# Mutating a nanobody against an HPt domain

The target was a *Geoalkalibacter* protein containing a histidine phosphotransfer (HPt) domain. Its site was a mostly helical surface where hydrophobic side chains lay among polar and acidic ones.

Target sequence: MSSNTLPPPVDLTDLIEDLGSQKSVISSLIEQFNIDCPRYVRTLNEAICQKDGAKIEKTAHSMKSLLGIFQALQAYALAEEVEQRGRENKFEGIDALAVELNQEVERVQTYLARF

Starting nanobody: QVQLVESGGGSVQAGGSLRLSCAASGNTSNIFIMGWFRQAPGKEREGVAALIWDASWKYYADSVKGRFTVSLDNAKNTVYLQMNSLKPEDTALYYCAAFALYVSRSLKSHRIDAYWGQGTQVTVSA

Here is the predicted structure of the unmutated complex.
């Protein structure tokens, strides 16, 4: 399995159908994502270091909201798993999940930069 | 299903104020954006103001910045549009809209559904 079989990091079909004539709304959403996501990644990493399950859950939940806007399914699924682990205070392997999530968020940001 | 009930439209002289309300009911747990759009006769619908449901992001069209304020009352599932310093150019049918995200992992699918109110008329006379 190689990187050329990876699905696209986002699916903008519905967003464009619903808001496509509103380019300034879409641009504003992308701008907010670029501001908030690095902050959420830092907060998540800190919460994992502290083994703060509630903060892990809350931060991952906020990331899901932003990722859902762009239908970033792969990043959304990783954030959802991190959220569940925070809710259950299950920290085994959560560092590796957070690395995967950050990598997928970076793919999303790179894709959205072309807008 | 999400139902949107708008109120607060009407007629006012230039320089006046109006406050629009939009109450959401039904299956509201998946709403992530609510906002206001407007359409004048013969024009395309345009976004006026919107927010993400937790109010962390707000959008305003350039033509209304500094005059309009969008806000959310989470307890009432209600979004407001405070319109100050109204101009004749603000005359339009104002629609409330809500956007909900649905993710079905069993079907490996997702979509955004849009829900629209019936619209409320705002008329600003010179």
């Amino acid at each position: 399995m190689s990187s050329n079989t990876l699905p696209p990091p986002v699916d903008l079909t519905d967003l464009i159908e619903d808001l496509g004539s509103q380019k300034s709304v879409i641009s504003s959403l992308i701008e907010q994502f670029n501001i908030d996501c690095p902050r959420y990644v830092r907060t998540l990493n800190e919460a994992i270091c502290q083994k703060d399950g509630a903060k892990i859950e809350k931060t991952a939940h906020s990331m899901k909201s932003l990722l859902g806007i762009f239908q970033a399914l792969q990043a959304y699924a990783l954030a959802e798993e991190v959220e569940q682990r925070g809710r259950e205070n299950k920290f085994e392997g959560i560092d590796a999940l957070a690395v995967e999530l950050n990598q997928e968020v970076e793919r999303v940001q790179t894709y959205l930069a072309r807008f | 299903q999400v139902q949107l009930v708008e109120s607060g439209g009407g007629s006012v002289q230039a320089g006046g104020s109006l406050r629009l309300s939009c109450a959401a009911s039904g299956n509201t747990s998946n709403i992530f954006i609510m906002g206001w759009f407007r359409q004048a006769p013969g024009k395309e619908r345009e976004g006026v103001a919107a927010l993400i449901w937790d109010a962390s992001w707000k959008y305003y069209a350039d033509s209304v910045k500094g005059r309009f304020t969008v806000s959310l009352d989470n307890a009432k599932n209600t979004v407001y549009l405070q319109m100050n310093s109204l101009k004749p150019e603000d005359t339009a049918l104002y629609y409330c809209a809500a956007f909900a995200l649905y993710v079905s992992r069993s079907l490996k699918s997702h979509r955004i559904d849009a829900y629209w109110g019936q619209g409320t008329q705002v008329t600003v006379s010179a």

All structures and changes in binding described here were predicted rather than measured. Each step mutated the template, meaning the best design so far, and was compared with it. Mutated positions always belong to the binder, whose binding loops are CDR1, CDR2 and CDR3.

## Step 1: Y to F at position 59, I to F at position 112

In CDR2, Y59 hydrogen-bonded to target S24 and touched V25. In CDR3, I112 lay against target D14 and Q71, with a backbone hydrogen bond to D14. Together the mutations were predicted to destabilize the complex and were dropped. No reliable model of the interface emerged, so the missing hydroxyl and the added ring were only possible causes.

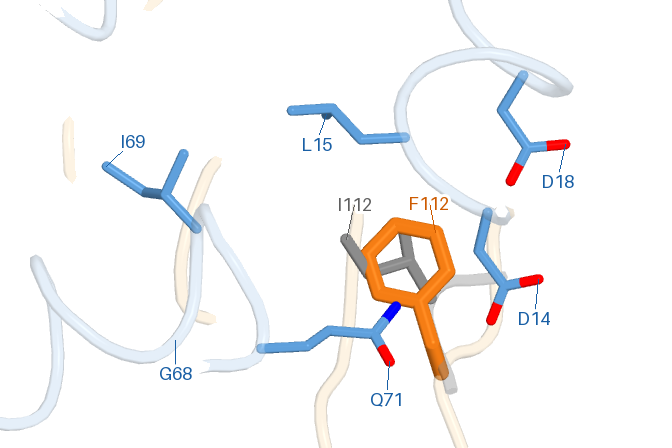
I to F at position 112, with the old side chain gray, the new one orange and target residues, including D14, L15 and Q71, blue. Here and below, any dashes link polar atoms that lie close in one sampled model; the description keeps to bonds found in a majority of the models.

## Step 2: W to Q at position 57

W57 in CDR2 covered target V25, S28, L29 and Q32 and hydrogen-bonded to S28. Glutamine was predicted to destabilize the complex, so tryptophan stayed. The mutant could not be placed confidently, but glutamine probably could not replace a broad ring lying along a helix.

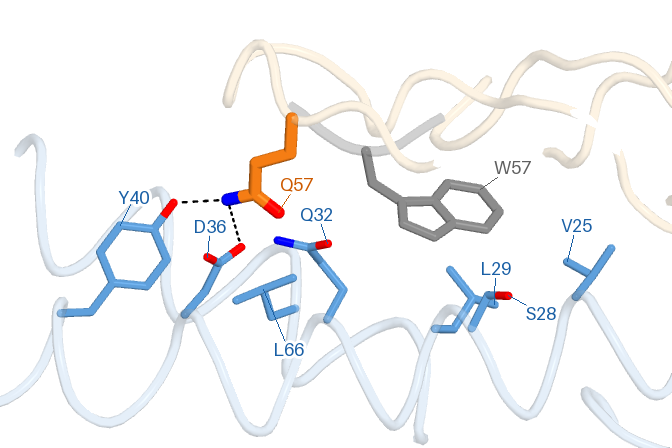
W to Q at position 57, with target V25, S28, L29 and Q32.

## Step 3: L to N at position 101, I to L at position 112

Within CDR3, L101 touched target G68, while I112 met D14 and Q71. The pair was predicted to stabilize the complex and entered the template. N101 still touched G68 and added a hydrogen bond to target Q71. L112 kept the backbone bond and packed against target D14 and L15. Either the polar bond or the leucine-to-leucine contact could have supplied the gain.

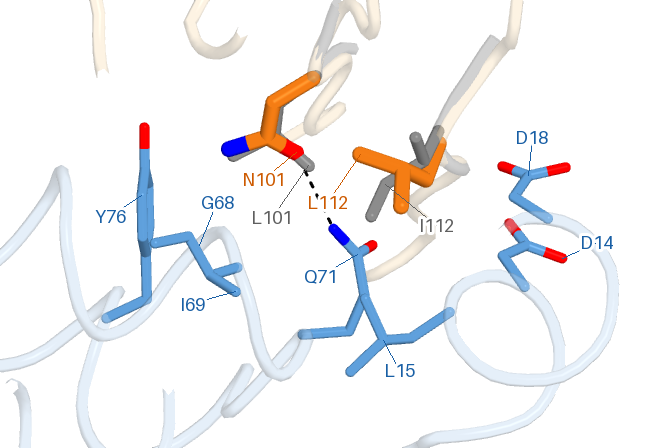
L to N at position 101 and I to L at position 112, with target D14, L15, G68 and Q71.

## Step 4: R to I at position 105, L to Y at position 112

R105 in CDR3 formed a salt bridge with target E80, and L112 rested on D14 and L15. The prediction was a destabilized complex, and the template stood. I105 touched target A77 and E80 but offered no charge. Y112 reached target D18 but lost the backbone bond to D14. Either loss may have mattered.

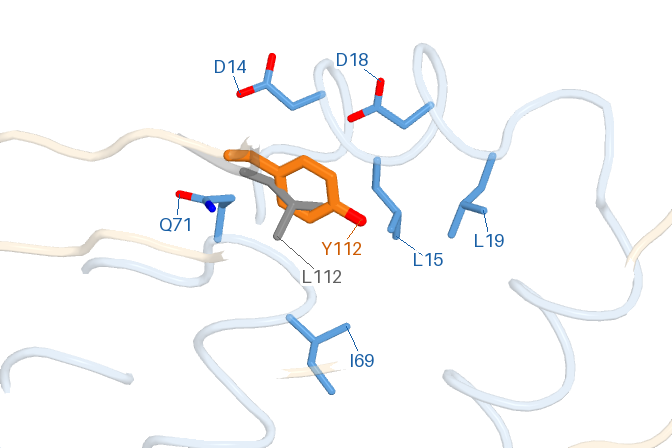
L to Y at position 112, with target D14, L15 and D18.

## Step 5: Y to A at position 102, R to H at position 111, L to F at position 112

In CDR3, Y102 had no lasting target contact, while R111 and L112 made backbone hydrogen bonds to target Q71 and D14, respectively. This combination was predicted to destabilize the complex and was discarded. A102 stayed clear of the target, and F112 kept its bond and reached D18. H111 only grazed D14 and Q71, making its lost bond one plausible cause.

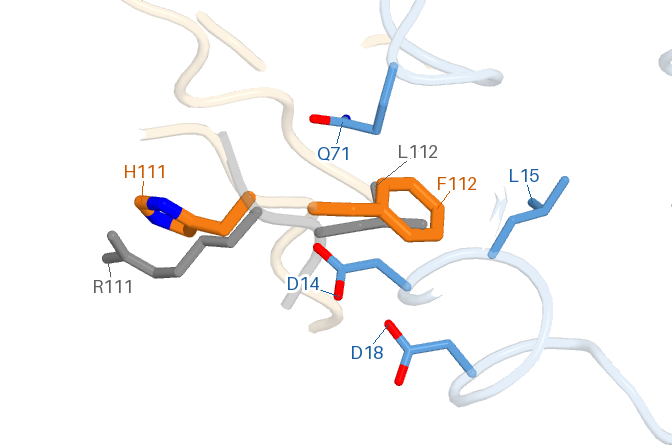
R to H at position 111 and L to F at position 112, with target D14, L15, D18 and Q71.

## Step 6: S to Y at position 109

S109 in CDR3 had no consistent partner on the target. Tyrosine left predicted stability essentially unchanged and was not kept. The larger side chain found no partner either, although binder L107 came against target A77.

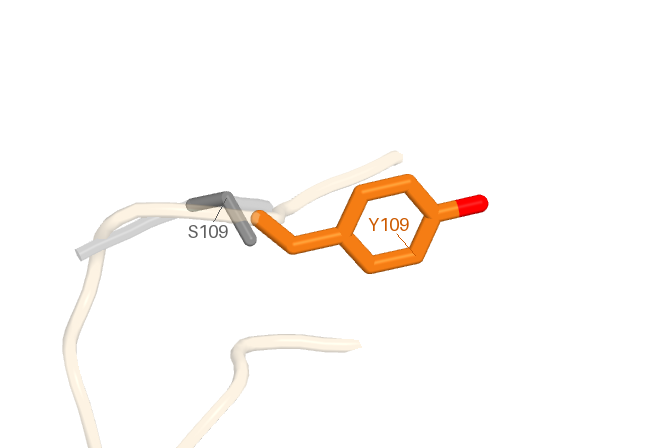
S to Y at position 109, with no target residue near enough to draw.

## Step 7: F to L at position 32

F32 in CDR1 rested on target I69. Leucine was predicted to stabilize the complex greatly and joined the template. It contacted target S65 and G68 as well as I69, while binder L112 shifted its packing from D14 to Q71. Glycine leaves a shallow hollow on a helix, which branched leucine probably fitted better than a flat ring.

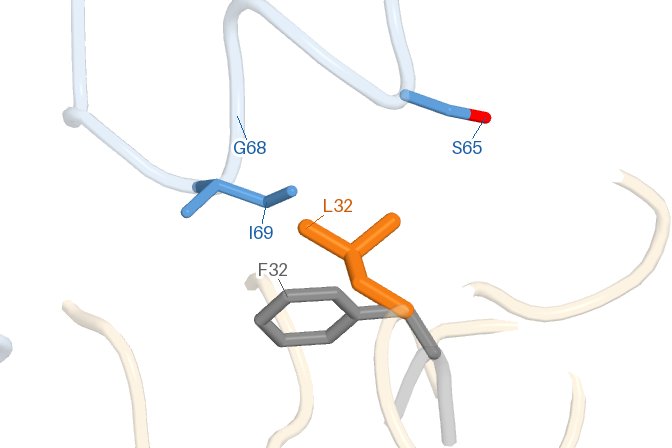
F to L at position 32, with target S65, G68 and I69.

## Step 8: R to E at position 111

R111 made a backbone hydrogen bond to target Q71. Reversing its charge was predicted to destabilize the complex, so arginine remained. E111 barely reached target D14 and Q71, and binder H110 lost a hydrogen bond to target D11 while gaining contact with Y76. Repulsion from these aspartates may have displaced the loop.

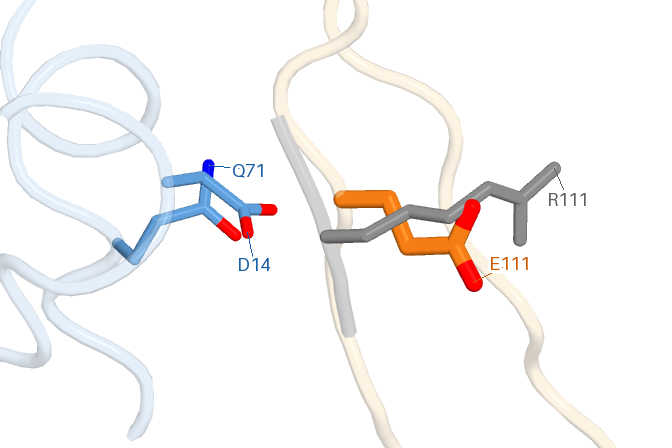
R to E at position 111, with target D14 and Q71.

## Step 9: N to L at position 101

N101 now hydrogen-bonded to target Q71 and Y76. Restoring leucine was predicted neither to stabilize nor to destabilize the complex appreciably, and the template kept asparagine. L101 packed against target G68 and Y76, and binder R111 lost its backbone bond to Q71. Nonpolar packing apparently offset the lost hydrogen bonds.

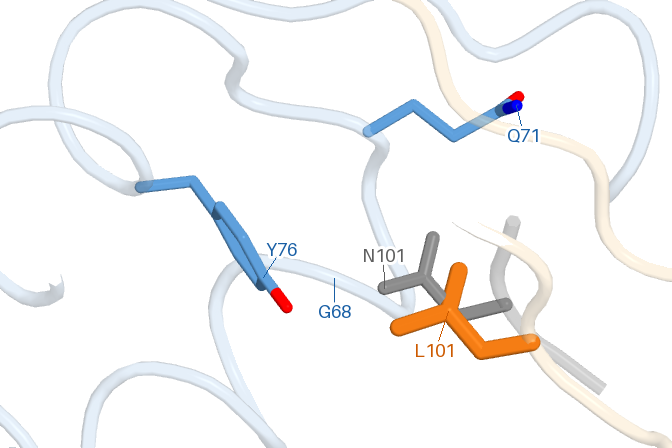
N to L at position 101, with target G68, Q71 and Y76.

## Step 10: A to L at position 55

A55 in CDR2 made no persistent contact with the target. The mutation was predicted to stabilize the complex and was carried forward. L55 reached target S62 and L66, and binder L107 gained contact with A77. The longer side chain likely buried hydrophobic surface beyond alanine's reach.

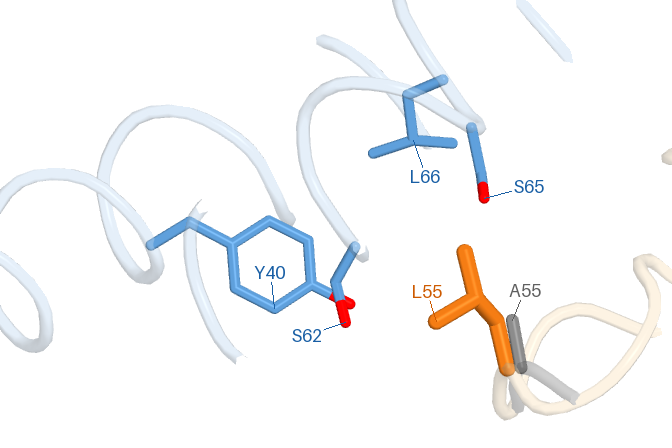
A to L at position 55, with target Y40, S62, S65 and L66.

## Step 11: L to F at position 107

L107 in CDR3 lay against target A77. Predicted stability hardly moved, and leucine stayed. F107 touched the same alanine, suggesting that the ring found little more to cover.

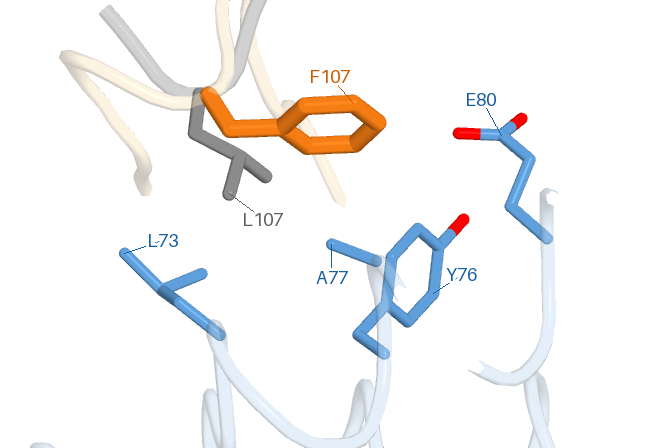
L to F at position 107, with target L73, Y76, A77 and E80.

## Step 12: I to T at position 52, L to V at position 55, L to H at position 112

In CDR2, I52 touched target L29 and I69, and L55 touched S62 and L66. L112 packed against target L15 and Q71. A large destabilization was predicted, and the set was rejected. T52 only brushed I69, and V55 lost steady contact. H112 kept the backbone bond to D14, but binder N101 lost its hydrogen bonds. Reduced hydrophobic packing in CDR2 probably contributed, though no mutation was tested alone.

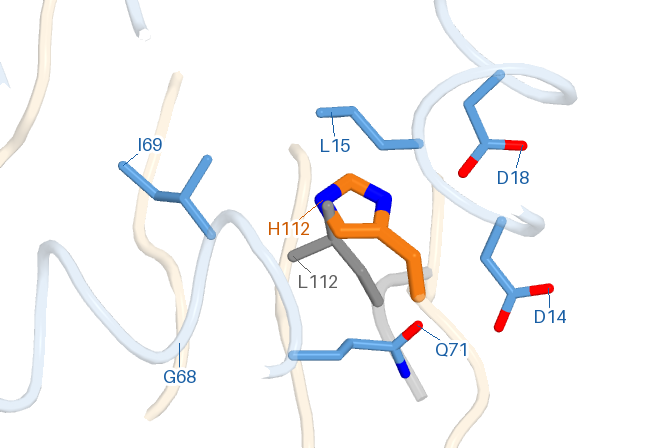
L to H at position 112, with target D14, L15 and Q71.

## Step 13: A to R at position 114

A114 in CDR3 sat against target D18. Arginine was predicted to destabilize the complex and was not retained. It did form a salt bridge with D18, but binder H110 lost its hydrogen bond to Q71, and binder L107 left A77. Accommodating the long side chain may have cost more than the bridge returned.

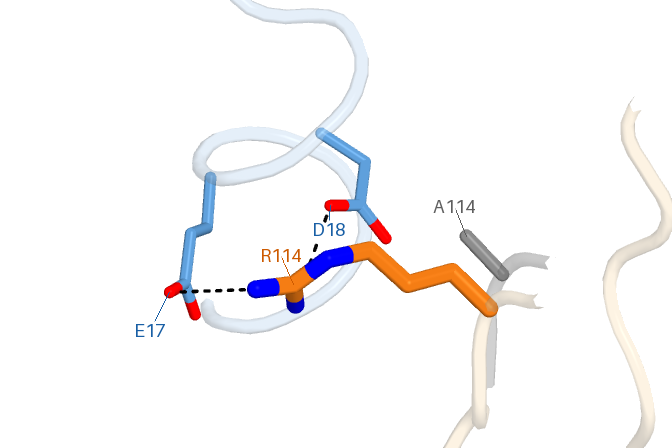
A to R at position 114, with target E17 and D18.

## Step 14: K to T at position 108

K108 in CDR3 did not steadily engage the target. The mutation was predicted to be about neutral, leaving the template as it was. T108 also lacked a partner, and the loss of contact between binder H110 and target D11 seemed to cost little.

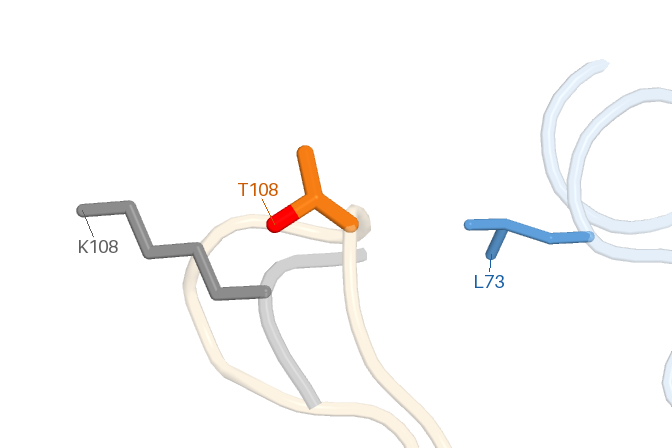
K to T at position 108, with target L73.

## Step 15: L to Y at position 112

L112 touched target L15 and Q71 and made its backbone bond to D14. On its own, tyrosine was predicted to destabilize the complex severely, so leucine remained. Y112 touched D14 and L15 but, as in step 4, lost the backbone bond. Binder L32 also left target S65, and N101 lost its bond to target Y76. The bulky ring likely disturbed the fit beyond its own position.

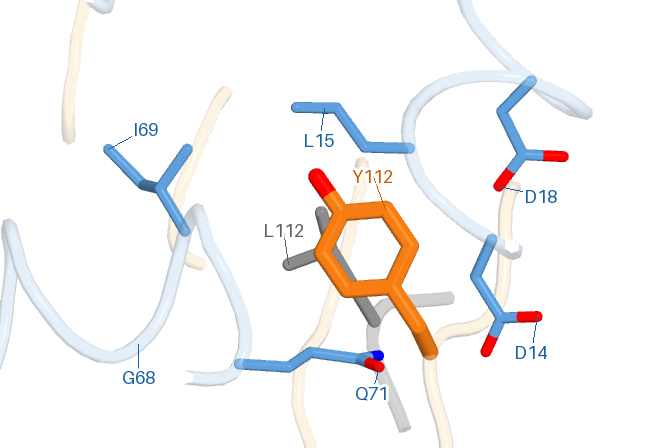
L to Y at position 112, with target D14, L15, I69 and Q71.

## Step 16: F to I at position 99

F99 in CDR3 covered target D18 and L19. The complex was predicted to be about as stable with isoleucine, and the template was unchanged. I99 scarcely reached D18, while binder L112 regained packing against D14. The contacts did not explain this tolerance.

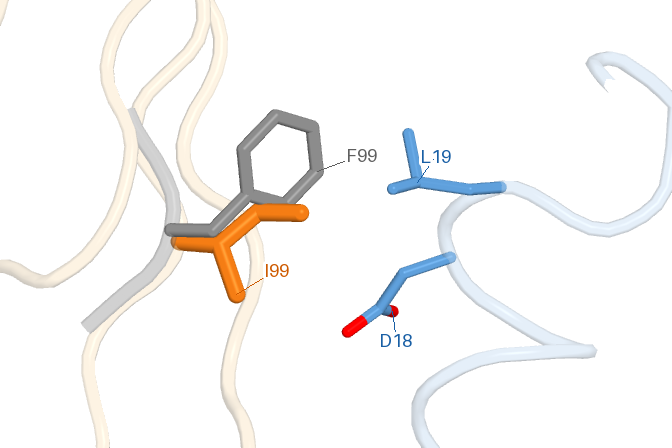
F to I at position 99, with target D18 and L19.

## Step 17: N to L at position 101, H to L at position 110, D to N at position 113

In CDR3, N101 hydrogen-bonded to target Q71 and Y76. H110 touched target D11 and L73 and bonded to Q71, while D113 grazed target D18. Together the mutations were predicted to stabilize the complex, and all were adopted.

L101 packed against G68 and Y76. L110 lay against Q71, L73 and Y76, with a backbone bond to Q71, and N113 still only grazed D18. Binder R111 exchanged its bond to Q71 for a salt bridge with target D14, while binder V103 and L107 lost contact with L73 and A77, respectively. Hydrophobic cover around Y76 and less negative charge near D18 may both have helped. Leucine at position 101 had been neutral alone in step 9, which suggested that the gain needed at least one of the other mutations.

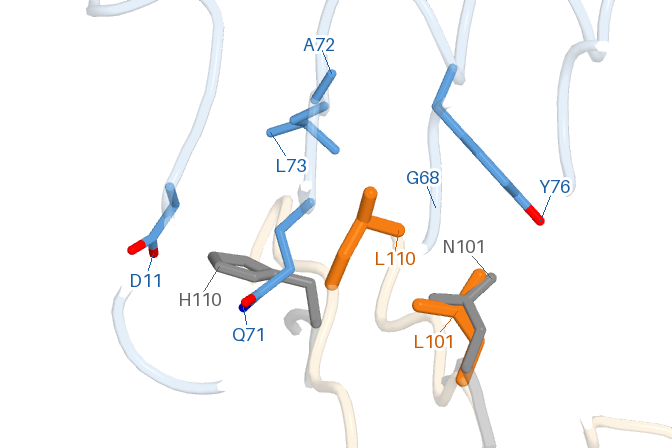
N to L at position 101 and H to L at position 110, with target G68, Q71, L73 and Y76.

## The resulting design

The template from step 17 was the best overall and was predicted to form a far more stable complex than the starting nanobody. Its new residues were L32, L55, L110, L112 and N113.

Final sequence: QVQLVESGGGSVQAGGSLRLSCAASGNTSNILIMGWFRQAPGKEREGVAALIWDLSWKYYADSVKGRFTVSLDNAKNTVYLQMNSLKPEDTALYYCAAFALYVSRSLKSLRLNAYWGQGTQVTVSA

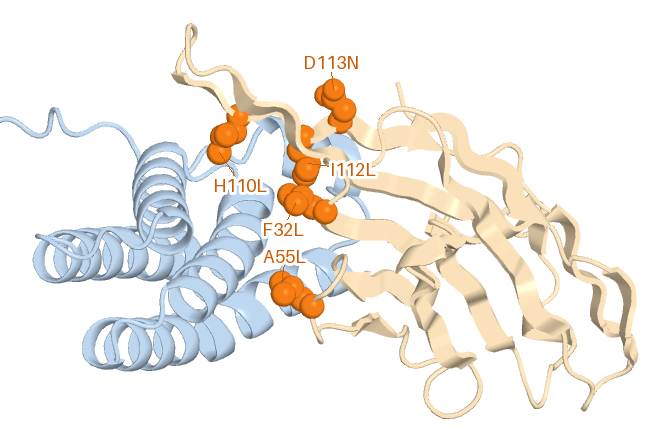
The final complex, with the target pale blue, the binder pale orange and side chains that differ from the start as orange spheres.

The predictions favored medium-sized aliphatic side chains against this target's helices. The clearest cases were leucine at position 32, against target S65, G68 and I69, and at position 55, against S62 and L66. Leucines at positions 110 and 112 were also favored, though they arrived with other mutations. Tryptophan was preferred to glutamine at position 57, and arginine to glutamate at position 111, near acidic D14.

The favored design also kept binder I52 against target L29 and I69, Y59 bonded to S24, R105 paired with E80, and framework residues F37, R45 and G47 around Q22. Position 101 accepted asparagine or leucine, and positions 99, 107, 108 and 109 tolerated the replacements tried.

The predictions argued against tyrosine at position 112 and arginine at position 114. With less certainty, because the mutations came in groups, they also disfavored other rings at position 112 and smaller side chains at positions 52 and 55.